# Reading a designed minibinder's grip on a tautomerase-domain protein

The target is a 4-oxalocrotonate tautomerase domain-containing protein from Photobacterium. The binder is a three-helix minibinder, changed a few residues at a time. Each set of mutations is made on the working design, meaning the best one so far. Every structure here is modelled and every verdict on binding is computed from such models; nothing has been measured.

Target sequence: MPLIRIKSLPFAQEVSIPAALGVLSKTLAETSEIDLKHVMVTWDYLPPHHYAHNGRVVDCQPDRTHPLLVHLVAPNFNTEEQVATMLEVIADTLADILPVAKENIFINFSPAYSDGIYDAGHVVEWDD

Starting design: MEIIKKAAKLRNVSEEVAIKIAKEIGKPKNDAEFFREFIKYVRIYREAGLISKGVYTEESLKN

Co-folded model of the target and the binder:
């Protein structure tokens, strides 16, 4: 049940956000043995100039500054190795789909805990 | 062969390129390991200019 939230400035080049979301979802499902129906990905464009990096404020998403800001939430039953794999897959995929360098992607992982998620009509439990 | 075709469609590369990459990967432990290695090879080849960049559209989602 990963939830991935992505923020970027608008791209100067034409890109398809729907295609990026779809390819990222399918790629993560295949590489991590996750059922695709459990993968949630959202994209939020920041307005031009609403992102400062190294004191600079710009209007369009650069390929090597102002990293894409990504937040990954996944259950705490994922091992450190599984998390590292998901982080690498997300970065590799975004760099393949979008005009950004792989080095220009920032991902923060947060674990989700048993009894800490409401989903599909109930509080989800996965430990005793 | 079915997994190779699936991977080729996923990352928008030709079946010929996907077969070449599959030979480089060798014998993965499972399908997930295959896909993880596959996407790394595609990125490396594209960065080196050895294969074309992928064009990802809403149409490409209909695999």
């Amino acid at each position: 049940m990963p939830l991935i939230r992505i923020k970027s400035l608008p791209f100067a080049q034409e890109v398809s956000i729907p295609a990026a979301l779809g390819v990222l979802s399918k790629t993560l499902a295949e590489t991590s043995e996750i059922d695709l129906k459990h993968v949630m990905v959202t994209w939020d464009y920041l307005p031009p100039h609403h992102y400062a990096h190294n004191g600079r404020v710009v209007d369009c998403q650069p390929d090597r500054t102002h990293p894409l800001l990504v937040h990954l939430v996944a259950p705490n039953f994922n091992t450190e190795e599984q998390v590292a794999t998901m982080l690498e897959v997300i970065a590799d995929t975004l760099a393949d789909i979008l005009p950004v360098a792989k080095e220009n992607i920032f991902i923060n992982f947060s674990p989700a805990y048993s009894d800490g998620i409401y989903d599909a009509g109930h509080v989800v439990e996965w430990d005793d | 062969m079915e997994i190779i075709k699936k991977a080729a469609k996923l990352r928008n590369v030709s079946e010929e390129v996907a077969i070449k990459i599959a030979k480089e990967i060798g014998k993965p432990k499972n399908d997930a390991e295959f896909f993880r290695e596959f996407i790394k090879y595609v990125r490396i080849y594209r960065e080196a200019g050895l294969i074309s960049k992928g064009v990802y559209t809403e149409e490409s989602l209909k695999n």

The binder sits across two target helices, one running roughly from P18 to T31 and the other from T85 to I97. Binder helices 1 and 3 supply most of the contacts, and the tail after helix 3 supplies the rest. L10, F35 and I39 give the middle its greasy contacts. Around them is a ring of charge: K6 pairs with the target's E30, R11 with D92 and D96, R43 with D92, and R46 with D96. R36 hydrogen-bonds to the backbone of T31. In the tail, Y56 packs against V23, D96 and I97 and hydrogen-bonds to D96, while E58 and L61 lie against P18.

## Trial 1: L10F and R36K

On helix 1, L10 rests on the target's K26 and T27. On helix 3, R36 packs on T31 and T85 and hydrogen-bonds to the backbone of T31.

The double mutant is much less likely to bind, by the model, so the working design stays as it was. No trustworthy pose emerges, so there are no new contacts to read. Phenylalanine is bulkier than leucine and may crowd its spot, but R36K could equally be to blame.

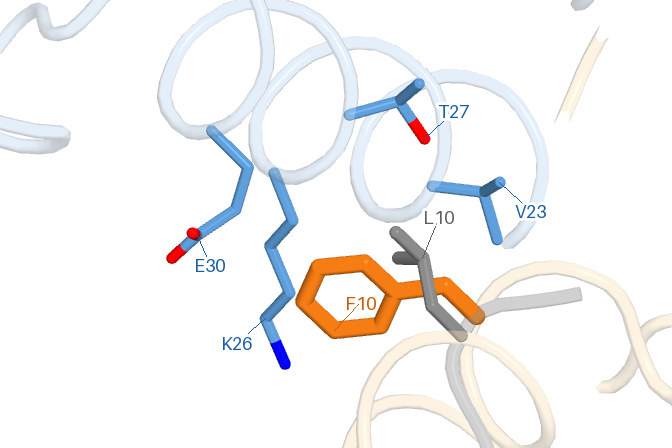
L10F beside the target's V23, K26, T27 and E30, with the old side chain gray, the new one orange and target residues blue. Dashes in these pictures mark polar contacts in a single prediction; the text follows the consensus of the predictions, so the two can differ.

## Trial 2: L61I and N63D

Both residues are in the tail. L61 packs on the target's P18, and N63 makes only slight contact with K26.

This pair comes out ahead in the prediction and becomes the working design. I61 now packs on A19 and G22, and its backbone hydrogen-bonds to K26. D63 has no steady partner in this model, though its negative charge probably suits a neighborhood containing K26. The two effects can't be separated.

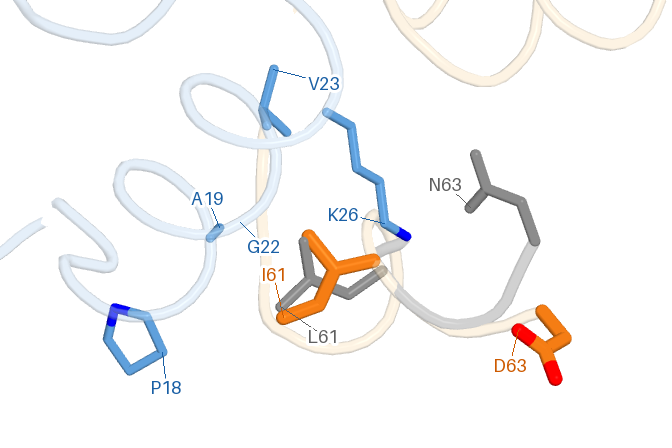
L61I and N63D near the target's P18, A19, G22, V23 and K26.

## Trial 3: R46K and T57V

R46, on helix 3, forms a salt bridge with the target's D96. T57, in the tail, brushes S16 and A19.

The prediction shows a large loss, and both mutations are dropped. K46 keeps the salt bridge, so charge alone doesn't explain the result. V57 has no steady contact, and the damage reaches the neighbors: Y56 no longer packs on D96, and I61 lets go of A19 and G22. Which mutation disturbs the tail is unclear.

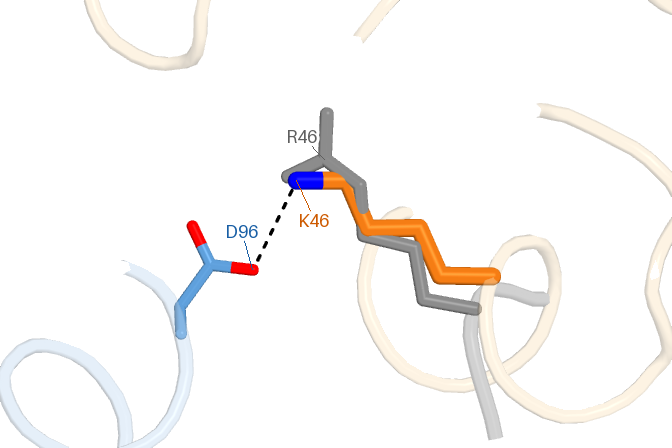
R46K facing the target's D96.

## Trial 4: I3A, K6R and S52P

I3 on helix 1 and S52 in a loop have no steady contact with the target. K6, also on helix 1, holds a salt bridge with E30.

The triple mutant is more likely to bind, by the model, and all three mutations are carried forward. R6 keeps the salt bridge with E30, A3 and P52 still touch nothing steadily, and I61 gains packing on V23. These contacts explain little of the gain, and no single mutation can claim it.

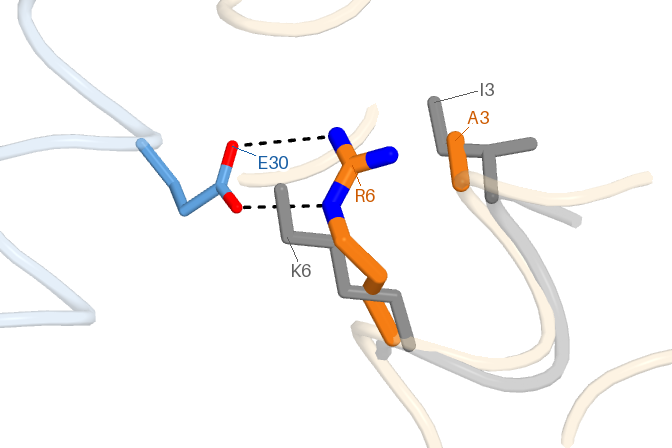
K6R and I3A, with the target's E30.

## Trial 5: N30Y and R43H

N30, in the loop before helix 3, grazes the target's E33. R43, on helix 3, packs on D92 and K102, although K102 carries the same charge.

Together the mutations are predicted to be very harmful, and the working design is unchanged. Y30 finds no steady contact, H43 only skims D92 and K102, and I39 loses its packing on D92. Histidine is smaller than arginine and mostly uncharged at neutral pH, which probably makes it a weaker partner for D92, but N30Y may contribute.

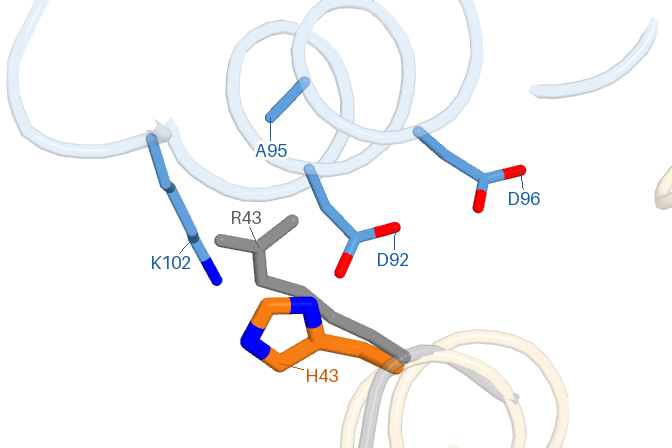
R43H among the target's D92, A95, D96 and K102.

## Trial 6: R46S and Y56R

Both residues meet the target's D96: R46 through a salt bridge, Y56 through a hydrogen bond and packing that extends to V23 and I97.

Binding is predicted to diminish severely, and neither mutation is kept. The model settles on no pose it can trust, so any new contacts are unknown. Serine has no charge to offer D96, and arginine lacks tyrosine's aromatic ring; either loss could matter.

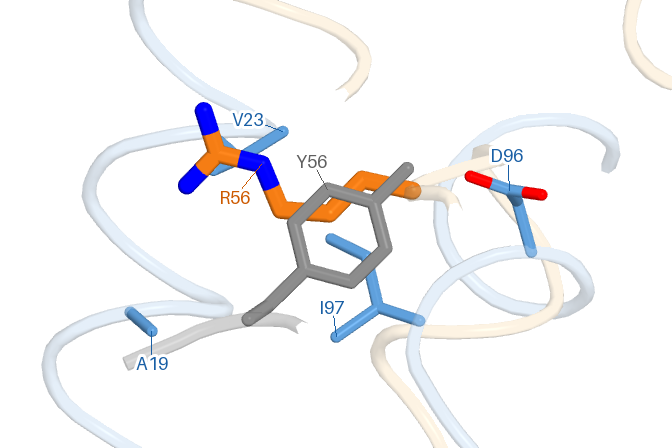
Y56R laid onto the earlier design's pose, near the target's A19, V23, D96 and I97.

## Trial 7: N12S and S60N

N12, in the loop after helix 1, has no steady contact with the target. S60, in the tail, lightly touches V23.

These small polar swaps bring a predicted gain, and both enter the working design. Neither new residue does more than the old one did. The differences are elsewhere: R11 gains a hydrogen bond to T27 and I61 gains packing on K26, while R43 no longer packs on K102. Why the swaps would cause this isn't evident from the contacts.

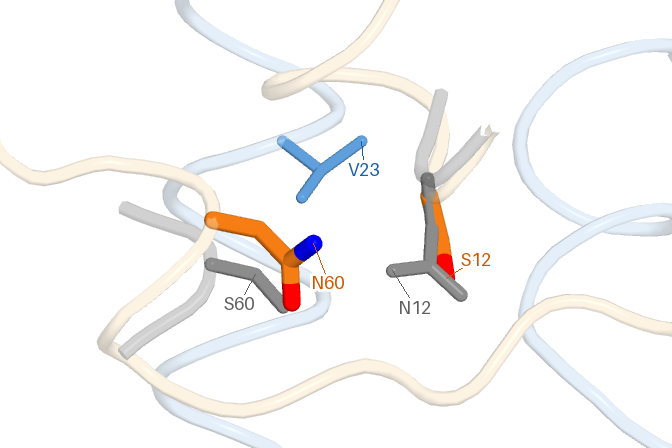
S60N and N12S, with the target's V23.

## Trial 8: Y56W, E58R and K62R

All three are tail residues. Y56 packs on V23, D96 and I97 and hydrogen-bonds to D96, E58 packs on P18, and K62 skims K26.

The triple mutant falls far behind in the prediction, leaving the working design in place. W56 keeps the packing but not the hydrogen bond. R58 has only light contact with P18 and A19, and R62 touches K26 no more than lysine did. The missing hydrogen bond is a plausible cause, though E58R also weakens a contact.

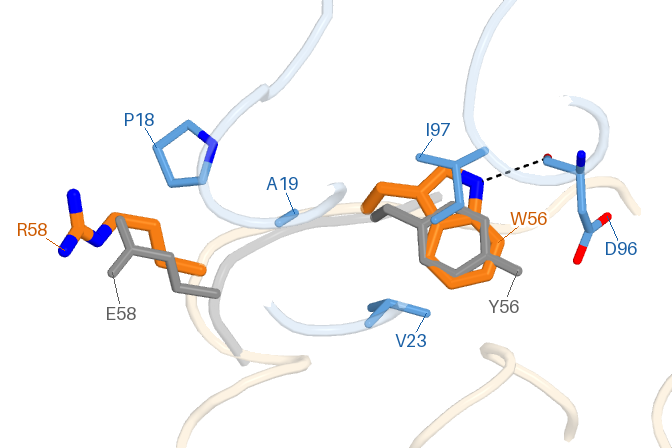
Y56W and E58R near the target's P18, A19, V23, D96 and I97.

## Trial 9: R11M and E58D

R11, on helix 1, packs on T93 and D96, hydrogen-bonds to T27 and T93, and forms a salt bridge with D96. E58 packs on P18.

The pair is less likely to bind, by the model, and is not adopted. M11 barely reaches T27 and D96, and D58 is similarly loose against P18 and A19. R43 shifts from its salt bridge with D92 toward A95 and D96. Methionine has no charge for the acidic D96, a likely part of the loss.

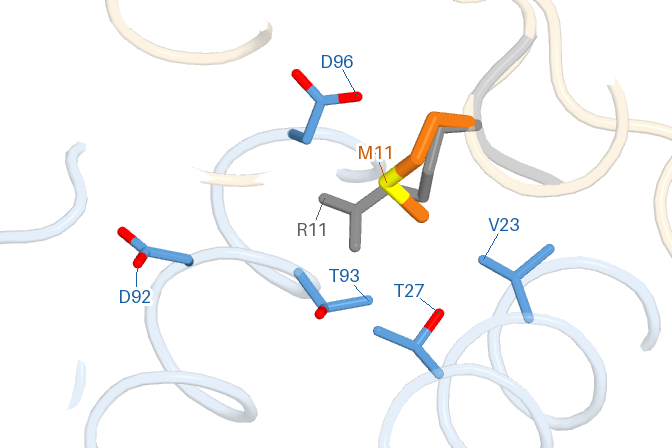
R11M among the target's V23, T27, D92, T93 and D96.

## Trial 10: R6K and I61L

R6 holds its salt bridge with E30. I61 packs on G22, V23 and K26, with a backbone hydrogen bond to K26.

The mutations are predicted to be harmless, with no real change either way, so the working design stays. K6 keeps the salt bridge. L61 keeps the backbone hydrogen bond and most of the packing, losing only K26. Like has replaced like at both positions, in charge at one and in greasiness at the other.

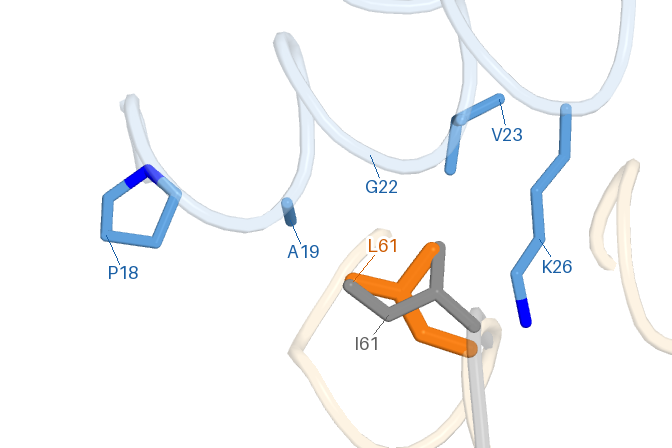
I61L against the target's P18, A19, G22, V23 and K26.

## Trial 11: R36H and T57I

R36 packs on T31 and T85 and hydrogen-bonds to the backbone of T31. T57 just touches A19.

This combination comes out behind in the prediction, and neither mutation is retained. H36 still packs on both threonines but no longer makes the hydrogen bond, while I57 touches A19 as lightly as threonine did. The lost hydrogen bond is the clearest suspect, though not a proven one.

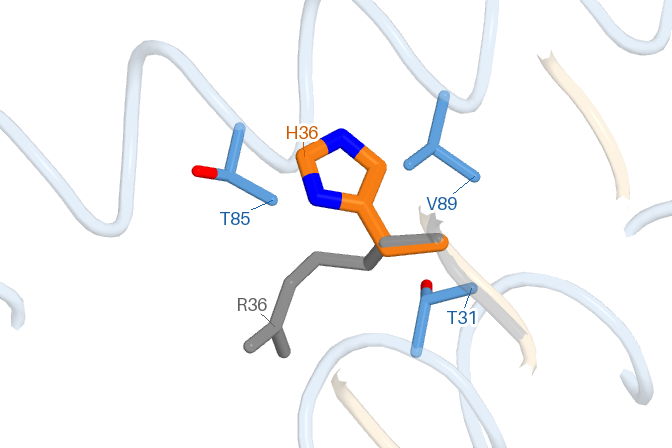
R36H beside the target's T31, T85 and V89.

## Trial 12: R6L, F35H and R46Q

R6 pairs with E30 and R46 with D96, both by salt bridges. Between them, F35 packs on E30 and T31.

A large predicted loss follows, and the working design holds. L6 and H35 still pack on their old neighbors, but both salt bridges are gone, and Q46 barely meets D96. L10 and I39 also lose packing on T27, and I39 loses V89. Giving up two positive charges opposite acids probably hurts; the share due to F35H is unknown.

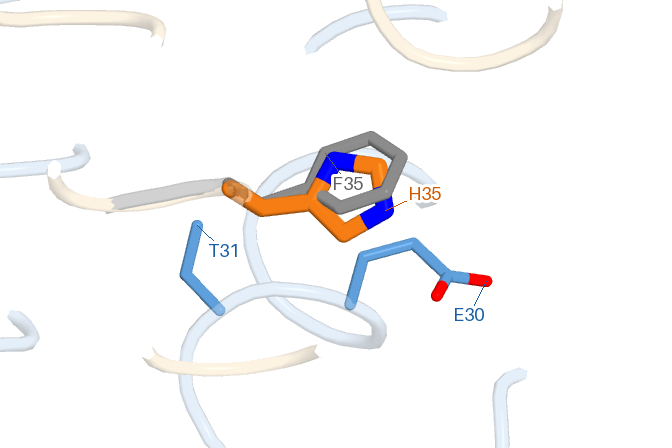
F35H at the target's E30 and T31.

## Trial 13: Y56F and N60M

Y56 packs on V23, D96 and I97 and hydrogen-bonds to D96. N60 lightly touches V23.

The model expects weaker binding, so both mutations are set aside. F56 still packs on D96 and I97 but loses V23 and the hydrogen bond; M60 merely brushes K26. Phenylalanine is tyrosine without the hydroxyl, so the result suggests that the ring alone isn't enough, with N60M as a possible accomplice.

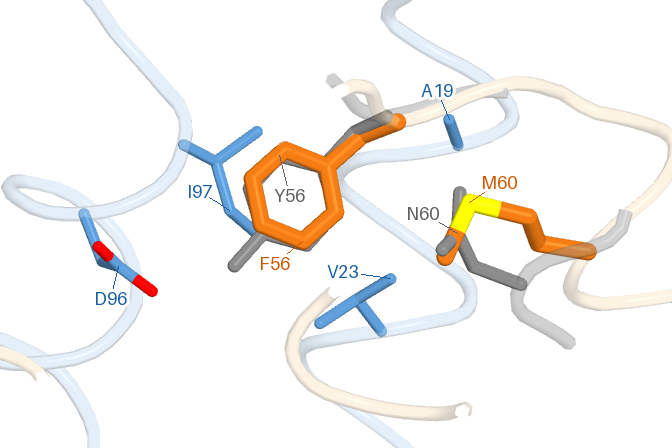
Y56F and N60M near the target's A19, V23, D96 and I97.

## Trial 14: R11D and E58D

R11 has its salt bridge with D96, hydrogen bonds to T27 and T93, and packing on T93 and D96. E58 packs on P18.

Binding becomes far less likely, by the model, and nothing is carried forward. No reliable pose remains to inspect. Aspartate would put a negative charge near the target's D92 and D96, where repulsion is the natural suspicion.

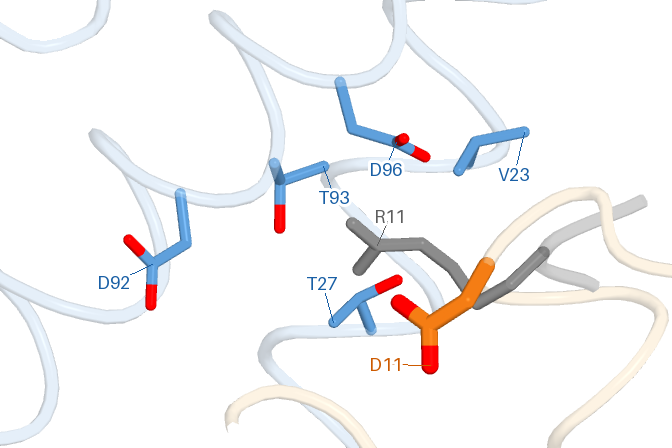
R11D laid onto the earlier design's pose, with the target's V23, T27, D92, T93 and D96.

## Trial 15: R6K, R11K and A32T

R6 pairs with E30, and R11 makes its salt bridge, hydrogen bonds and packing around D96, T93 and T27. A32, at the start of helix 3, packs on T31 and E33.

The trio is predicted to be strongly harmful, and the working design stands. K6 and K11 keep their salt bridges, and T32 keeps its packing. K11, however, loses the hydrogen bonds and packing, and F35 slips off T31. Since R6K was harmless alongside I61L, suspicion falls more on R11K and A32T.

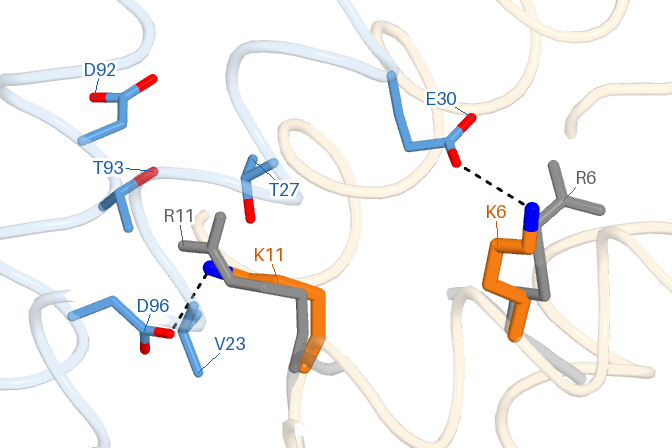
R11K and R6K among the target's V23, T27, E30, D92, T93 and D96.

## Trial 16: F35L and I61L

F35 packs on E30 and T31. I61 packs on G22, V23 and K26, with its backbone hydrogen-bonded to K26.

The pair is less likely to bind, by the model, and is not taken up. L35 and L61 reproduce the old contacts, while R11 loses its hydrogen bond to T27. Because I61L was harmless alongside R6K, F35L is the likelier culprit, perhaps through its smaller, non-aromatic side chain.

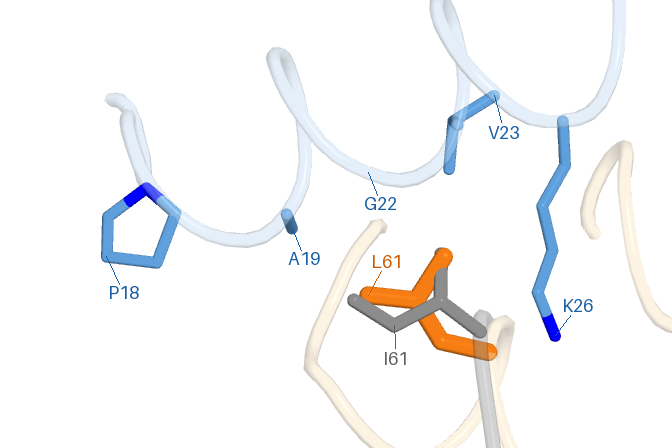
I61L against the target's P18, A19, G22, V23 and K26.

## The overall best

The design left by trial 7 is the overall best, with a large predicted gain over the start. It carries I3A, K6R, N12S, S52P, S60N, L61I and N63D. In its final model, D63 forms a salt bridge with K26.

Final design: MEAIKRAAKLRSVSEEVAIKIAKEIGKPKNDAEFFREFIKYVRIYREAGLIPKGVYTEENIKD

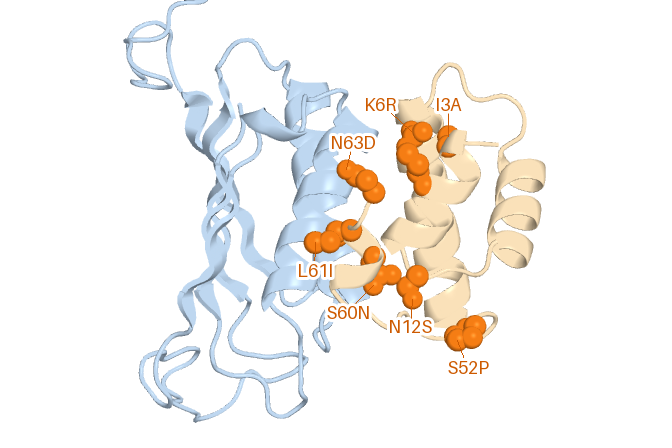
The whole final complex, target pale blue and binder pale orange, with side chains that differ from the start as orange spheres.

## What this target wants from a binder

The predictions favor positive charge opposite the target's acids. At position 6, arginine or lysine serves E30, while leucine appears only in a losing combination. Positions 11 and 46 are stricter: every replacement tried loses, even lysine that keeps the salt bridge, so arginine is the safer choice, although none was tested alone. Arginine also looks best at 43, near D92, and at 36, where it reaches the backbone of T31.

Position 56 favors tyrosine, which offers both a ring and a hydrogen bond to D96. Phenylalanine, tryptophan and arginine all lose there, always in company. Between the charges, the predictions favor keeping leucine at 10 and phenylalanine at 35, with the same caution about paired mutations.

In the tail, position 61 wants a medium-sized greasy residue, isoleucine or leucine, against G22 and V23. An acid at 63 can pair with K26, and glutamate at 58 seems worth keeping for its packing on P18.

What to avoid is removing positive charge near E30, D92 and D96, or placing negative charge there. Keeping a contact is no guarantee either: several losing variants hold on to theirs, and some gains come from residues that never touch the target.